# A nanobody against a Deinococcus nucleotide hydrolase

The target is oxidized purine nucleoside triphosphate hydrolase from Deinococcus.

Target sequence: MKRCAVLLPTDGKRVLLGLKKRGFGQGKIVELGGKIEPGESPDDTARRELHEESNLQALDTHAAGEVIFEFSARPDLNLHVFVFVTHRWEGVPCESDEIAPEWFETAALPYARMWADAPHWLPQVLRGEQVKYRFVFADDGETIAQITLLEEHAH

Starting nanobody (VHH): QVQLVESGGGLVQAGGSLRLSCAASGRRSDTFAMGWFRQAPGKERESVAAIFWGTGITHYADSVKGRFTISRDNSKNTVYLQMNSLKPEDTAVYYCAAGRTFTIPGLTGLAYWGQGTQVTVSS

Folding the sequences together gives this model.
Amino acid sequence: MKRCAVLLPTDGKRVLLGLKKRGFGQGKIVELGGKIEPGESPDDTARRELHEESNLQALDTHAAGEVIFEFSARPDLNLHVFVFVTHRWEGVPCESDEIAPEWFETAALPYARMWADAPHWLPQVLRGEQVKYRFVFADDGETIAQITLLEEHAH
Amino acid sequence: QVQLVESGGGLVQAGGSLRLSCAASGRRSDTFAMGWFRQAPGKERESVAAIFWGTGITHYADSVKGRFTISRDNSKNTVYLQMNSLKPEDTAVYYCAAGRTFTIPGLTGLAYWGQGTQVTVSS
């Protein structure tokens, strides 16, 4: 299973997300992040990917839990994602070849343009809560077939 | 382990209303999803409505959309089903169910179930 990390810049009113410009999930609004490289911690990845994709340099990071994504029709796309939040950063968001960053109000997140899992965990993370979920996508690759609240640290 | 206690069932005229309650005890993580199901005599049990912890996302069966509303009170660990504009075909035993793992659609695989409460809608 591929291991990834994402980093959510937020001031409590807004969160930075991005339009995926190419590849799997093209056209969706996603969290900024990517694959963990050899020798990196998830935190290292989250900071590096935020900078590569948006030009932002995070000045802090806070672990916010983990989400596992399984695709019944495409198990080669399965992901284990480590979730982080930053409350302080430098720079102004800039578009990259892969992502067009955009600020969204936390009270009006663009769920219709996001993967179907996002409503189930993203609000909790933005409230400062920890999440630990496994999502199984149905054969259409778009709808959720199963949700599991993972172990012991449920909030 | 979770215990679920339903209340609020009864006999009502068509067009009337009832409010069902389901009080849950036990670990909150085991009640991540809570929902209402119903079973009429000779029929298979079907999902009616569900609500998810954290986000408050709701799901409704097509046959009850616009008439039934699910809600929760997190301080009491209690879920409610407000049933308006009741029809004779809503007659069933209504069950509360909860779990941490579940399958969509249909909200199957919930681990914990109440004893049920009878709802009878007369024409």
């Amino acid at each position: 299973m591929k291991r990834c990390a994402v980093l959510l810049p937020t001031d409590g009113k807004r969160v930075l997300l991005g339009l995926k410009k190419r590849g799997f999930g093209q056209g969706k609004i996603v969290e900024l992040g990517g694959k963990i490289e050899p020798g990196e911690s998830p935190d290292d990845t989250a900071r590096r990917e935020l900078h590569e994709e948006s030009n932002l340099q995070a000045l802090d990071t806070h672990a916010a839990g983990e989400v596992i994504f399984e695709f019944s029709a495409r198990p080669d796309l399965n992901l284990h994602v480590f979730v982080f939040v930053t409350h302080r950063w430098e720079g102004v968001p800039c578009e990259s070849d892969e992502i067009a960053p955009e600020w969204f109000e936390t009270a009006a997140l663009p769920y219709a343009r996001m993967w179907a899992d996002a409503p189930h965990w993203l609000p909790q993370v933005l409230r400062g809560e920890q999440v630990k979920y496994r999502f199984v996508f149905a054969d259409d690759g778009e709808t959720i077939a199963q949700i599991t609240l993972l172990e012991e640290h449920a909030h | 382990q979770v215990q679920l206690v339903e209340s609020g069932g009864g006999l009502v005229q068509a067009g009337g209303s009832l409010r069902l309650s389901c009080a849950a005890s036990g670990r909150r993580s085991d009640t991540f999803a809570m929902g209402w199901f119903r079973q009429a005599p000779g029929k298979e049990r079907e999902s009616v409505a569900a609500i998810f912890w954290g986000t408050g996302i709701t799901h409704y069966a097509d046959s009850v959309k616009g008439r039934f509303t699910i809600s929760r009170d997190n301080s009491k660990n209690t879920v409610y089903l407000q049933m308006n504009s009741l029809k004779p075909e809503d007659t069933a035993v209504y069950y509360c169910a909860a779990g941490r793992t579940f399958t969509i659609p249909g909200l199957t695989g919930l681990a914990y179930w109440g004893q049920g409460t009878q709802v009878t809608v007369s024409s």

The site combines a helical patch (Pro119, His120, Gln124, Arg127), a strand running from Ala145 to Leu149, the neighbouring Tyr133, and the loop residues Ile144, Leu150 and Glu151. Numbering is sequential along each chain, not by an antibody scheme; residues named here from 119 upward are the target's, and lower ones the binder's.

Every structure and effect on binding described here comes from computation, not experiment. Each variant is made from the incumbent, the best design so far, and compared with it.

## CDR1 and CDR2

Problem: The binder's Ser29, in CDR1, only grazes the target's Leu149. What does S29G do?

Solution: The ranking is essentially unchanged, so serine stays. Glycine grazes Leu149 too, and the binder's Thr55 picks up a contact with Gln124. The serine side chain apparently contributes little.

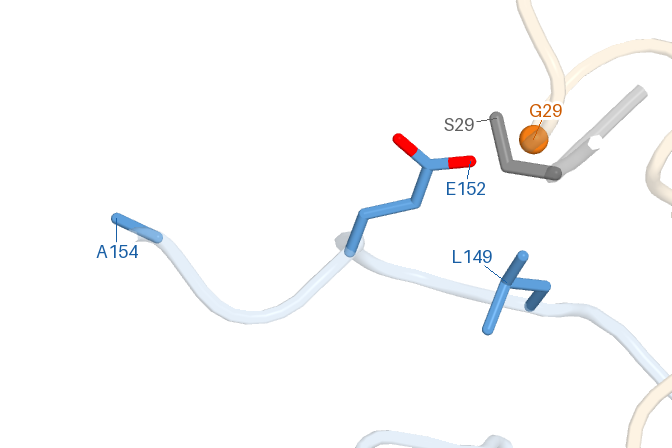
S29G near the target's Leu149, Glu152 and Ala154, with the old side chain gray, the new one orange and target residues blue. Dashes in these pictures mark polar contacts in a single prediction; the discussion ignores those that don't recur across predictions.

Problem: Take the same serine, with its marginal Leu149 contact. How does S29P fare?

Solution: It ranks worse and is dropped. No reliable pose emerges. Since glycine is tolerated, the likely trouble is proline's ring restricting the loop backbone.

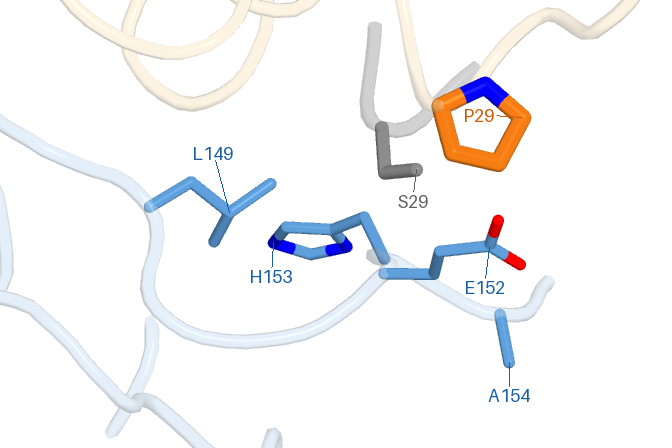
S29P near the target's Leu149, Glu152, His153 and Ala154.

Problem: The binder's Phe32, in CDR1, rests on Tyr133 and Leu149, while Ile57, in CDR2, rests on Pro119 and His120. What follows from F32H/I57N?

Solution: The pair is expected to hurt binding greatly and is rejected. The binder can no longer be placed with confidence. Two hydrophobic contact residues turn polar at once, so either or both could be responsible.

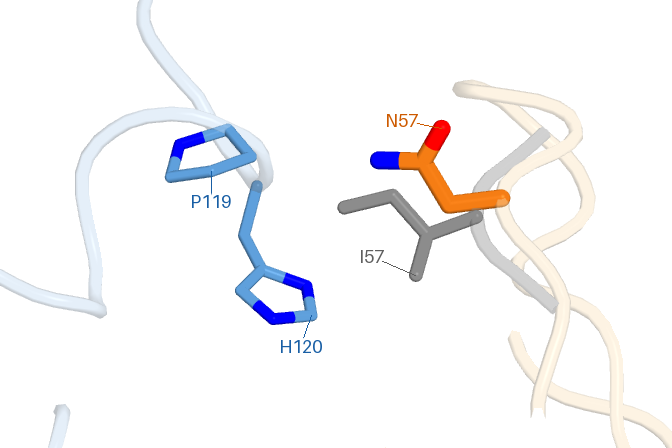
I57N beside the target's Pro119 and His120, with the variant laid onto the earlier design's pose.

## CDR3 and the target strand

Problem: In CDR3, Phe102 makes a backbone-to-backbone hydrogen bond with the target's Ile147 and packs against it. What about F102I?

Solution: This variant ranks far better and becomes the incumbent. The backbone bond survives, the packing goes, and the binder's Thr103 gains a hydrogen bond to Gln146. A smaller side chain may let CDR3 settle more comfortably along the strand.

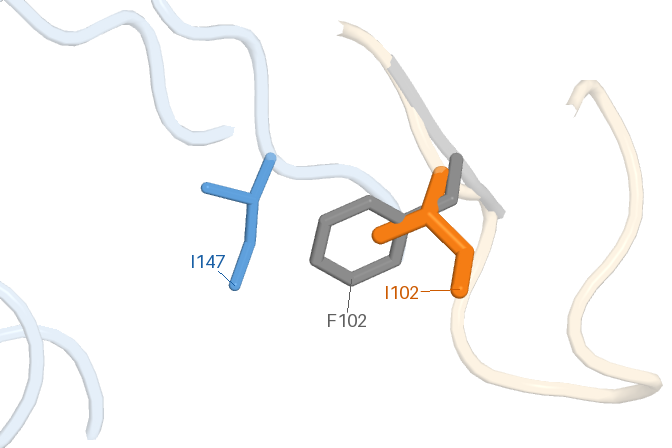
F102I beside the target's Ile147.

Problem: Next door, the binder's Thr101 touches Gln146 and Thr148 and hydrogen-bonds to the latter. Does T101L help or hurt?

Solution: It is expected to hurt, and threonine is retained. Leucine touches only Gln146, and both the Thr148 bond and the Thr103–Gln146 bond vanish. This polar face of the strand seems to favor a hydroxyl over extra hydrocarbon.

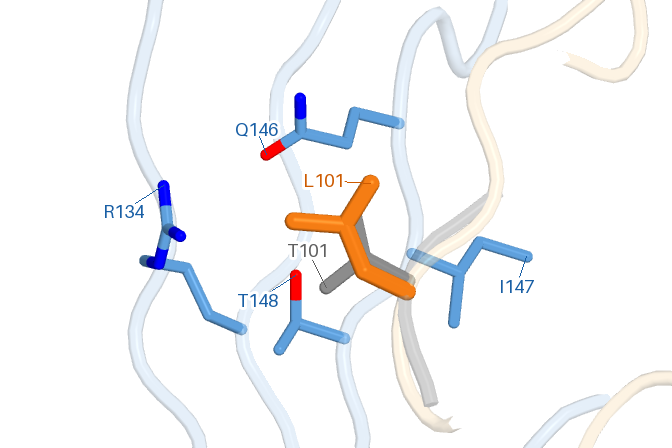
T101L among the target's Arg134, Gln146, Ile147 and Thr148.

Problem: Ile57 covers Pro119 and His120. CDR3's Ile104 now packs against Ile144 and Ala145, with a backbone bond to Ala145. Where does I57T/I104V land?

Solution: It ranks far worse and is discarded. Thr57 reaches only His120, Val104 keeps only the backbone bond, and the Thr103–Gln146 bond is lost. Both side chains shrink, which probably leaves gaps, but their effects cannot be separated.

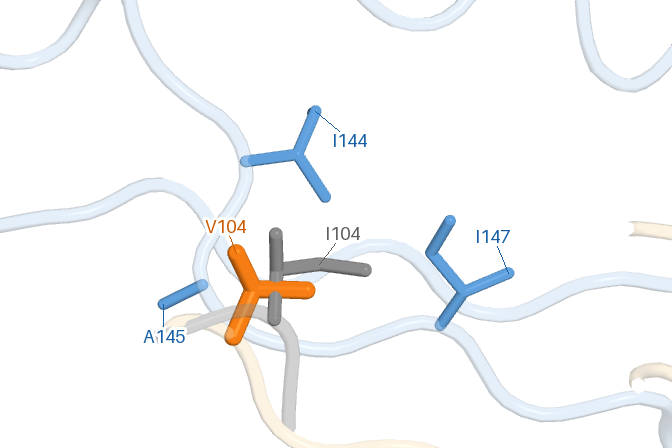
I104V beside the target's Ile144, Ala145 and Ile147.

## The helical patch and the surface around Ile147

Problem: The binder's Thr55, in CDR2, sits against His120. What happens with T55R?

Solution: Predicted binding suffers badly, so Thr55 remains. Arginine finds no lasting contact with the target, and the pose shifts. Its length, or its positive charge near the target's Arg127, may be the obstacle.

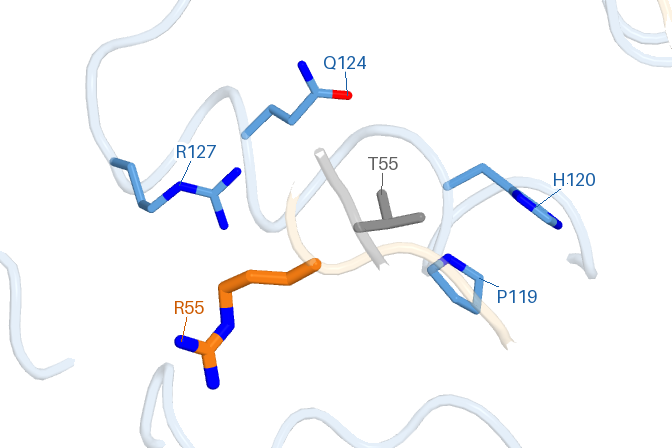
T55R near the target's Pro119, His120, Gln124 and Arg127.

Problem: In this incumbent, Phe32 touches Tyr133, Ile147 and Leu149. How does F32I compare?

Solution: The two rank about level, and the incumbent stands. Isoleucine keeps all three partners and adds Thr148, suggesting that this hydrophobic patch does not require an aromatic ring.

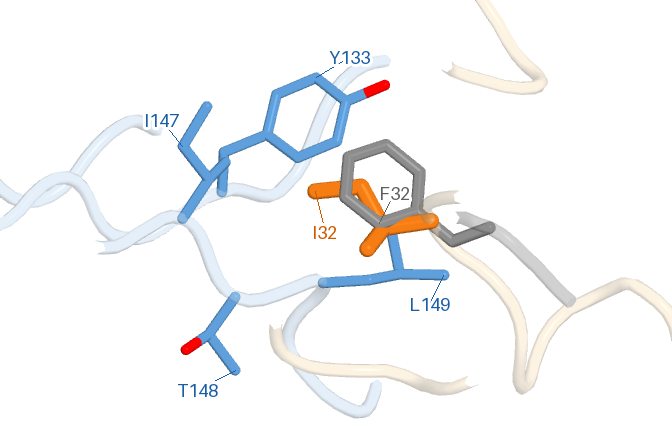
F32I among the target's Tyr133, Ile147, Thr148 and Leu149.

Problem: Return to Ile104, which touches Ile144 and Ala145 and bonds to the Ala145 backbone. What is the effect of I104Y?

Solution: Tyrosine is expected to help and is carried forward. It preserves the backbone bond and packs against Ala145 and Ile147. The broad ring plausibly covers more of the strand's nonpolar face.

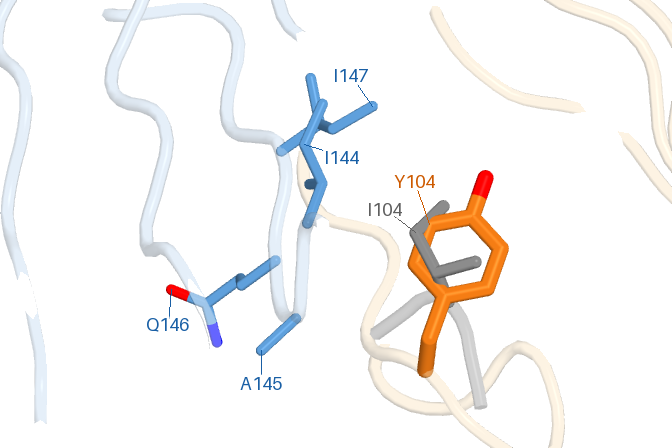
I104Y beside the target's Ile144, Ala145, Gln146 and Ile147.

Problem: With Tyr104 in place, Thr55 contacts both His120 and Gln124. How does T55R do in this background?

Solution: It ranks far worse and is again rejected, this time without a dependable pose. Similar outcomes in two backgrounds suggest a local mismatch between arginine and the helical patch.

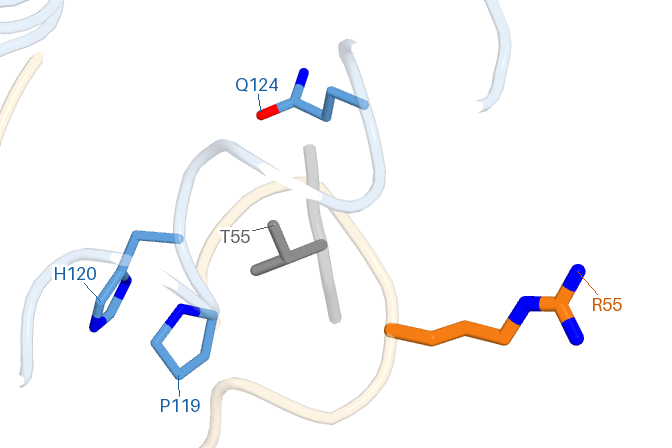
T55R near the target's Pro119, His120 and Gln124, with the variant laid onto the earlier design's pose.

Problem: Phe32 still lies on Tyr133, Ile147 and Leu149. What does F32R bring?

Solution: A large loss of binding is expected, and phenylalanine stays. The prediction settles on no convincing pose. Burying a charge against these largely nonpolar side chains is probably costly, whereas uncharged isoleucine is tolerated.

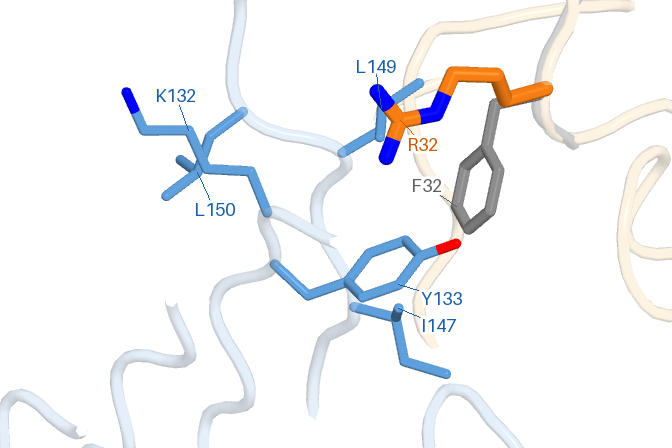
F32R near the target's Lys132, Tyr133, Ile147 and Leu149, with the variant laid onto the earlier design's pose.

## CDR1 and the neighbouring loops

Problem: Ser29 continues to brush Leu149. What comes of S29T?

Solution: It makes no appreciable difference to the ranking and is not adopted. Threonine does pack against Leu149, but a firmer contact at the rim evidently need not improve a design.

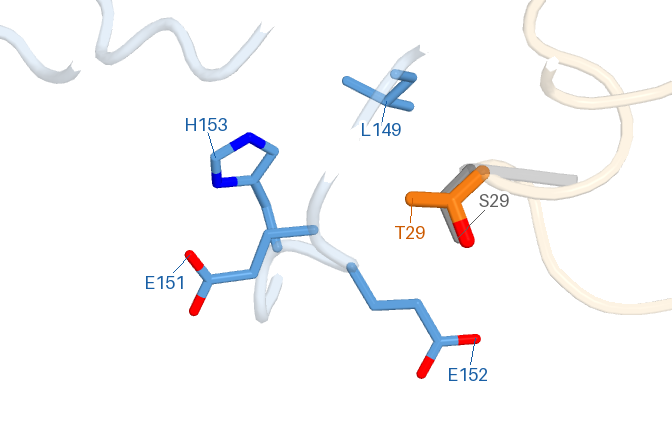
S29T near the target's Leu149, Glu151, Glu152 and His153.

Problem: Ile57 spans the target's Pro119 and His120. How does I57Q rank?

Solution: Far worse, so isoleucine is kept. Glutamine holds on to His120 but loses Pro119, as threonine did. This lone mutation suggests that the proline ring needs a hydrophobic partner, and that position 57 may account for part of both earlier double-mutant losses.

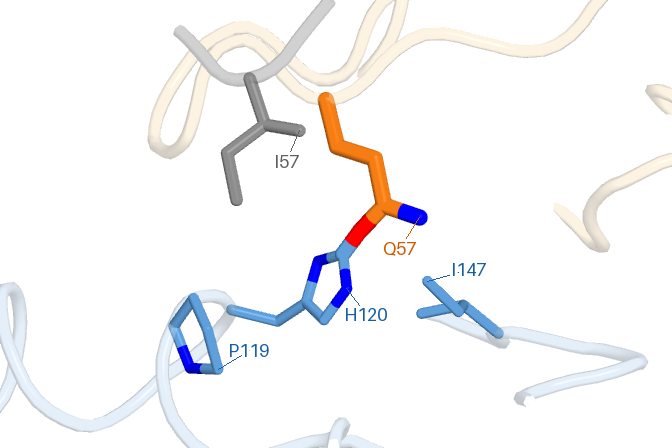
I57Q beside the target's Pro119, His120 and Ile147.

Problem: Phe32 packs against Tyr133, Ile147 and Leu149, and Ile102 bonds to the Ile147 backbone. What results from F32L/I102L?

Solution: The pair ranks better, giving a new incumbent. Both leucines keep the partners of the residues they replace, so the contacts do not explain the gain. Neither mutation can be credited alone.

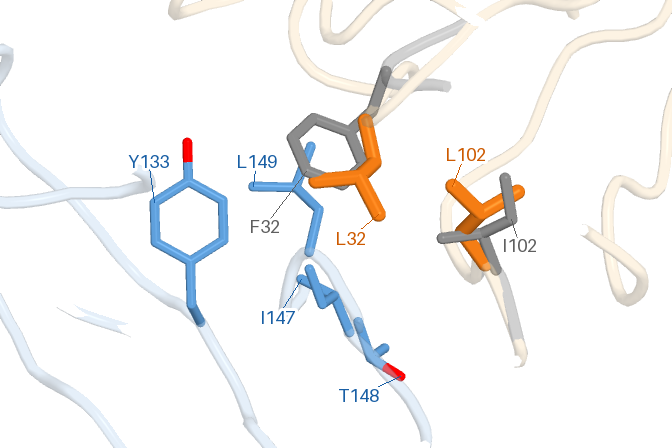
F32L/I102L among the target's Tyr133, Ile147, Thr148 and Leu149.

Problem: Leu32 now occupies the patch formed by Tyr133, Ile147 and Leu149. What does L32P do there?

Solution: The variant is expected to hurt binding severely and is set aside. Proline reaches only Leu149, and Thr55 loses Gln124. Although nonpolar, proline is probably too short to cover the patch and may distort CDR1.

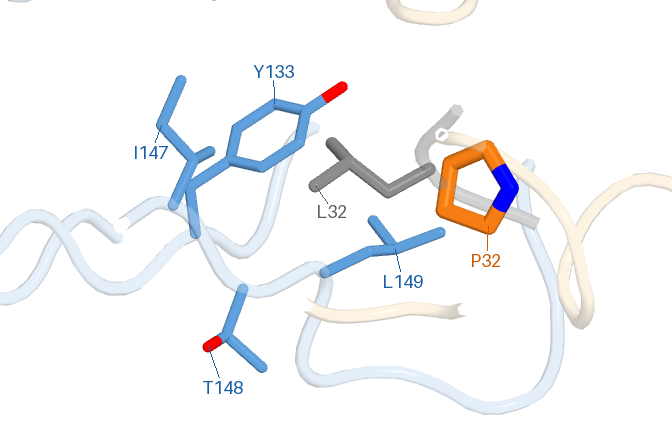
L32P among the target's Tyr133, Ile147, Thr148 and Leu149.

Problem: The binder's Asp30, in CDR1, lies near the target's Glu151, and both are negatively charged. How does D30S turn out?

Solution: The ranking barely moves, and Asp30 stays. Serine removes the like-charge pairing and just brushes Leu149. Any repulsion is perhaps weak at this edge, where water can screen it.

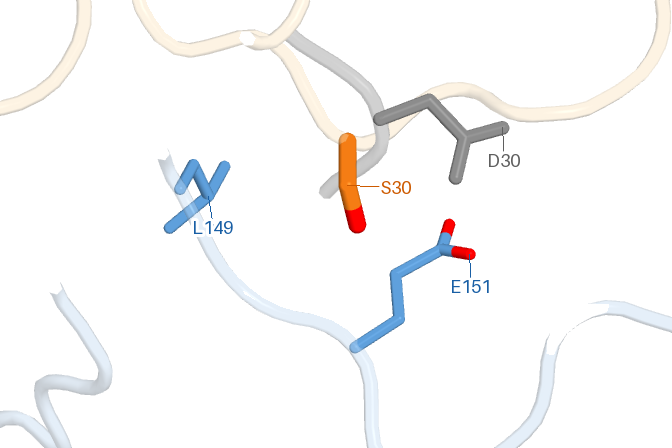
D30S near the target's Leu149 and Glu151.

## The whole interface

The best design carries F32L/F102L/I104Y relative to the start. It ranks far better than the starting nanobody, and its interface is predicted with confidence.

Final sequence: QVQLVESGGGLVQAGGSLRLSCAASGRRSDTLAMGWFRQAPGKERESVAAIFWGTGITHYADSVKGRFTISRDNSKNTVYLQMNSLKPEDTAVYYCAAGRTLTYPGLTGLAYWGQGTQVTVSS

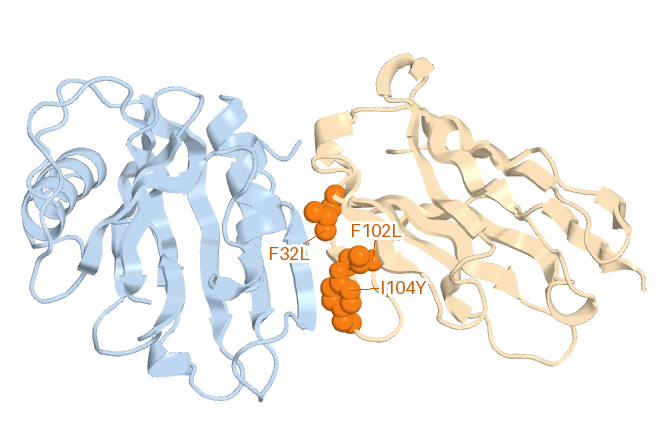
The final complex, with the target pale blue, the binder pale orange and the side chains that differ from the start as orange spheres.

The predictions favor a CDR3 that runs along the target strand, with backbone bonds from binder positions 100, 102 and 104 to Leu149, Ile147 and Ala145. They prefer isoleucine or leucine to phenylalanine at 102, tyrosine to isoleucine at 104, and a threonine at 101 that bonds to Thr148. Thr103 bonds to Gln146 and Arg100 forms a salt bridge with Glu151, though neither binder residue is varied here.

On either side, the predictions favor hydrophobic cover: leucine, isoleucine or phenylalanine at 32 for Tyr133, Ile147 and Leu149, and isoleucine at 57 for Pro119 and His120. Compact Thr55 suits His120 and Gln124. Also untested are the binder's Phe52, against His120 and Ile147, and Gly54, whose backbone bonds to Arg127.

Binder positions 29 and 30 tolerate the small residues tried, apart from proline at 29. The predictions argue against proline there or at 32, arginine at 32 or 55, a polar residue at 57, and leucine in place of Thr101.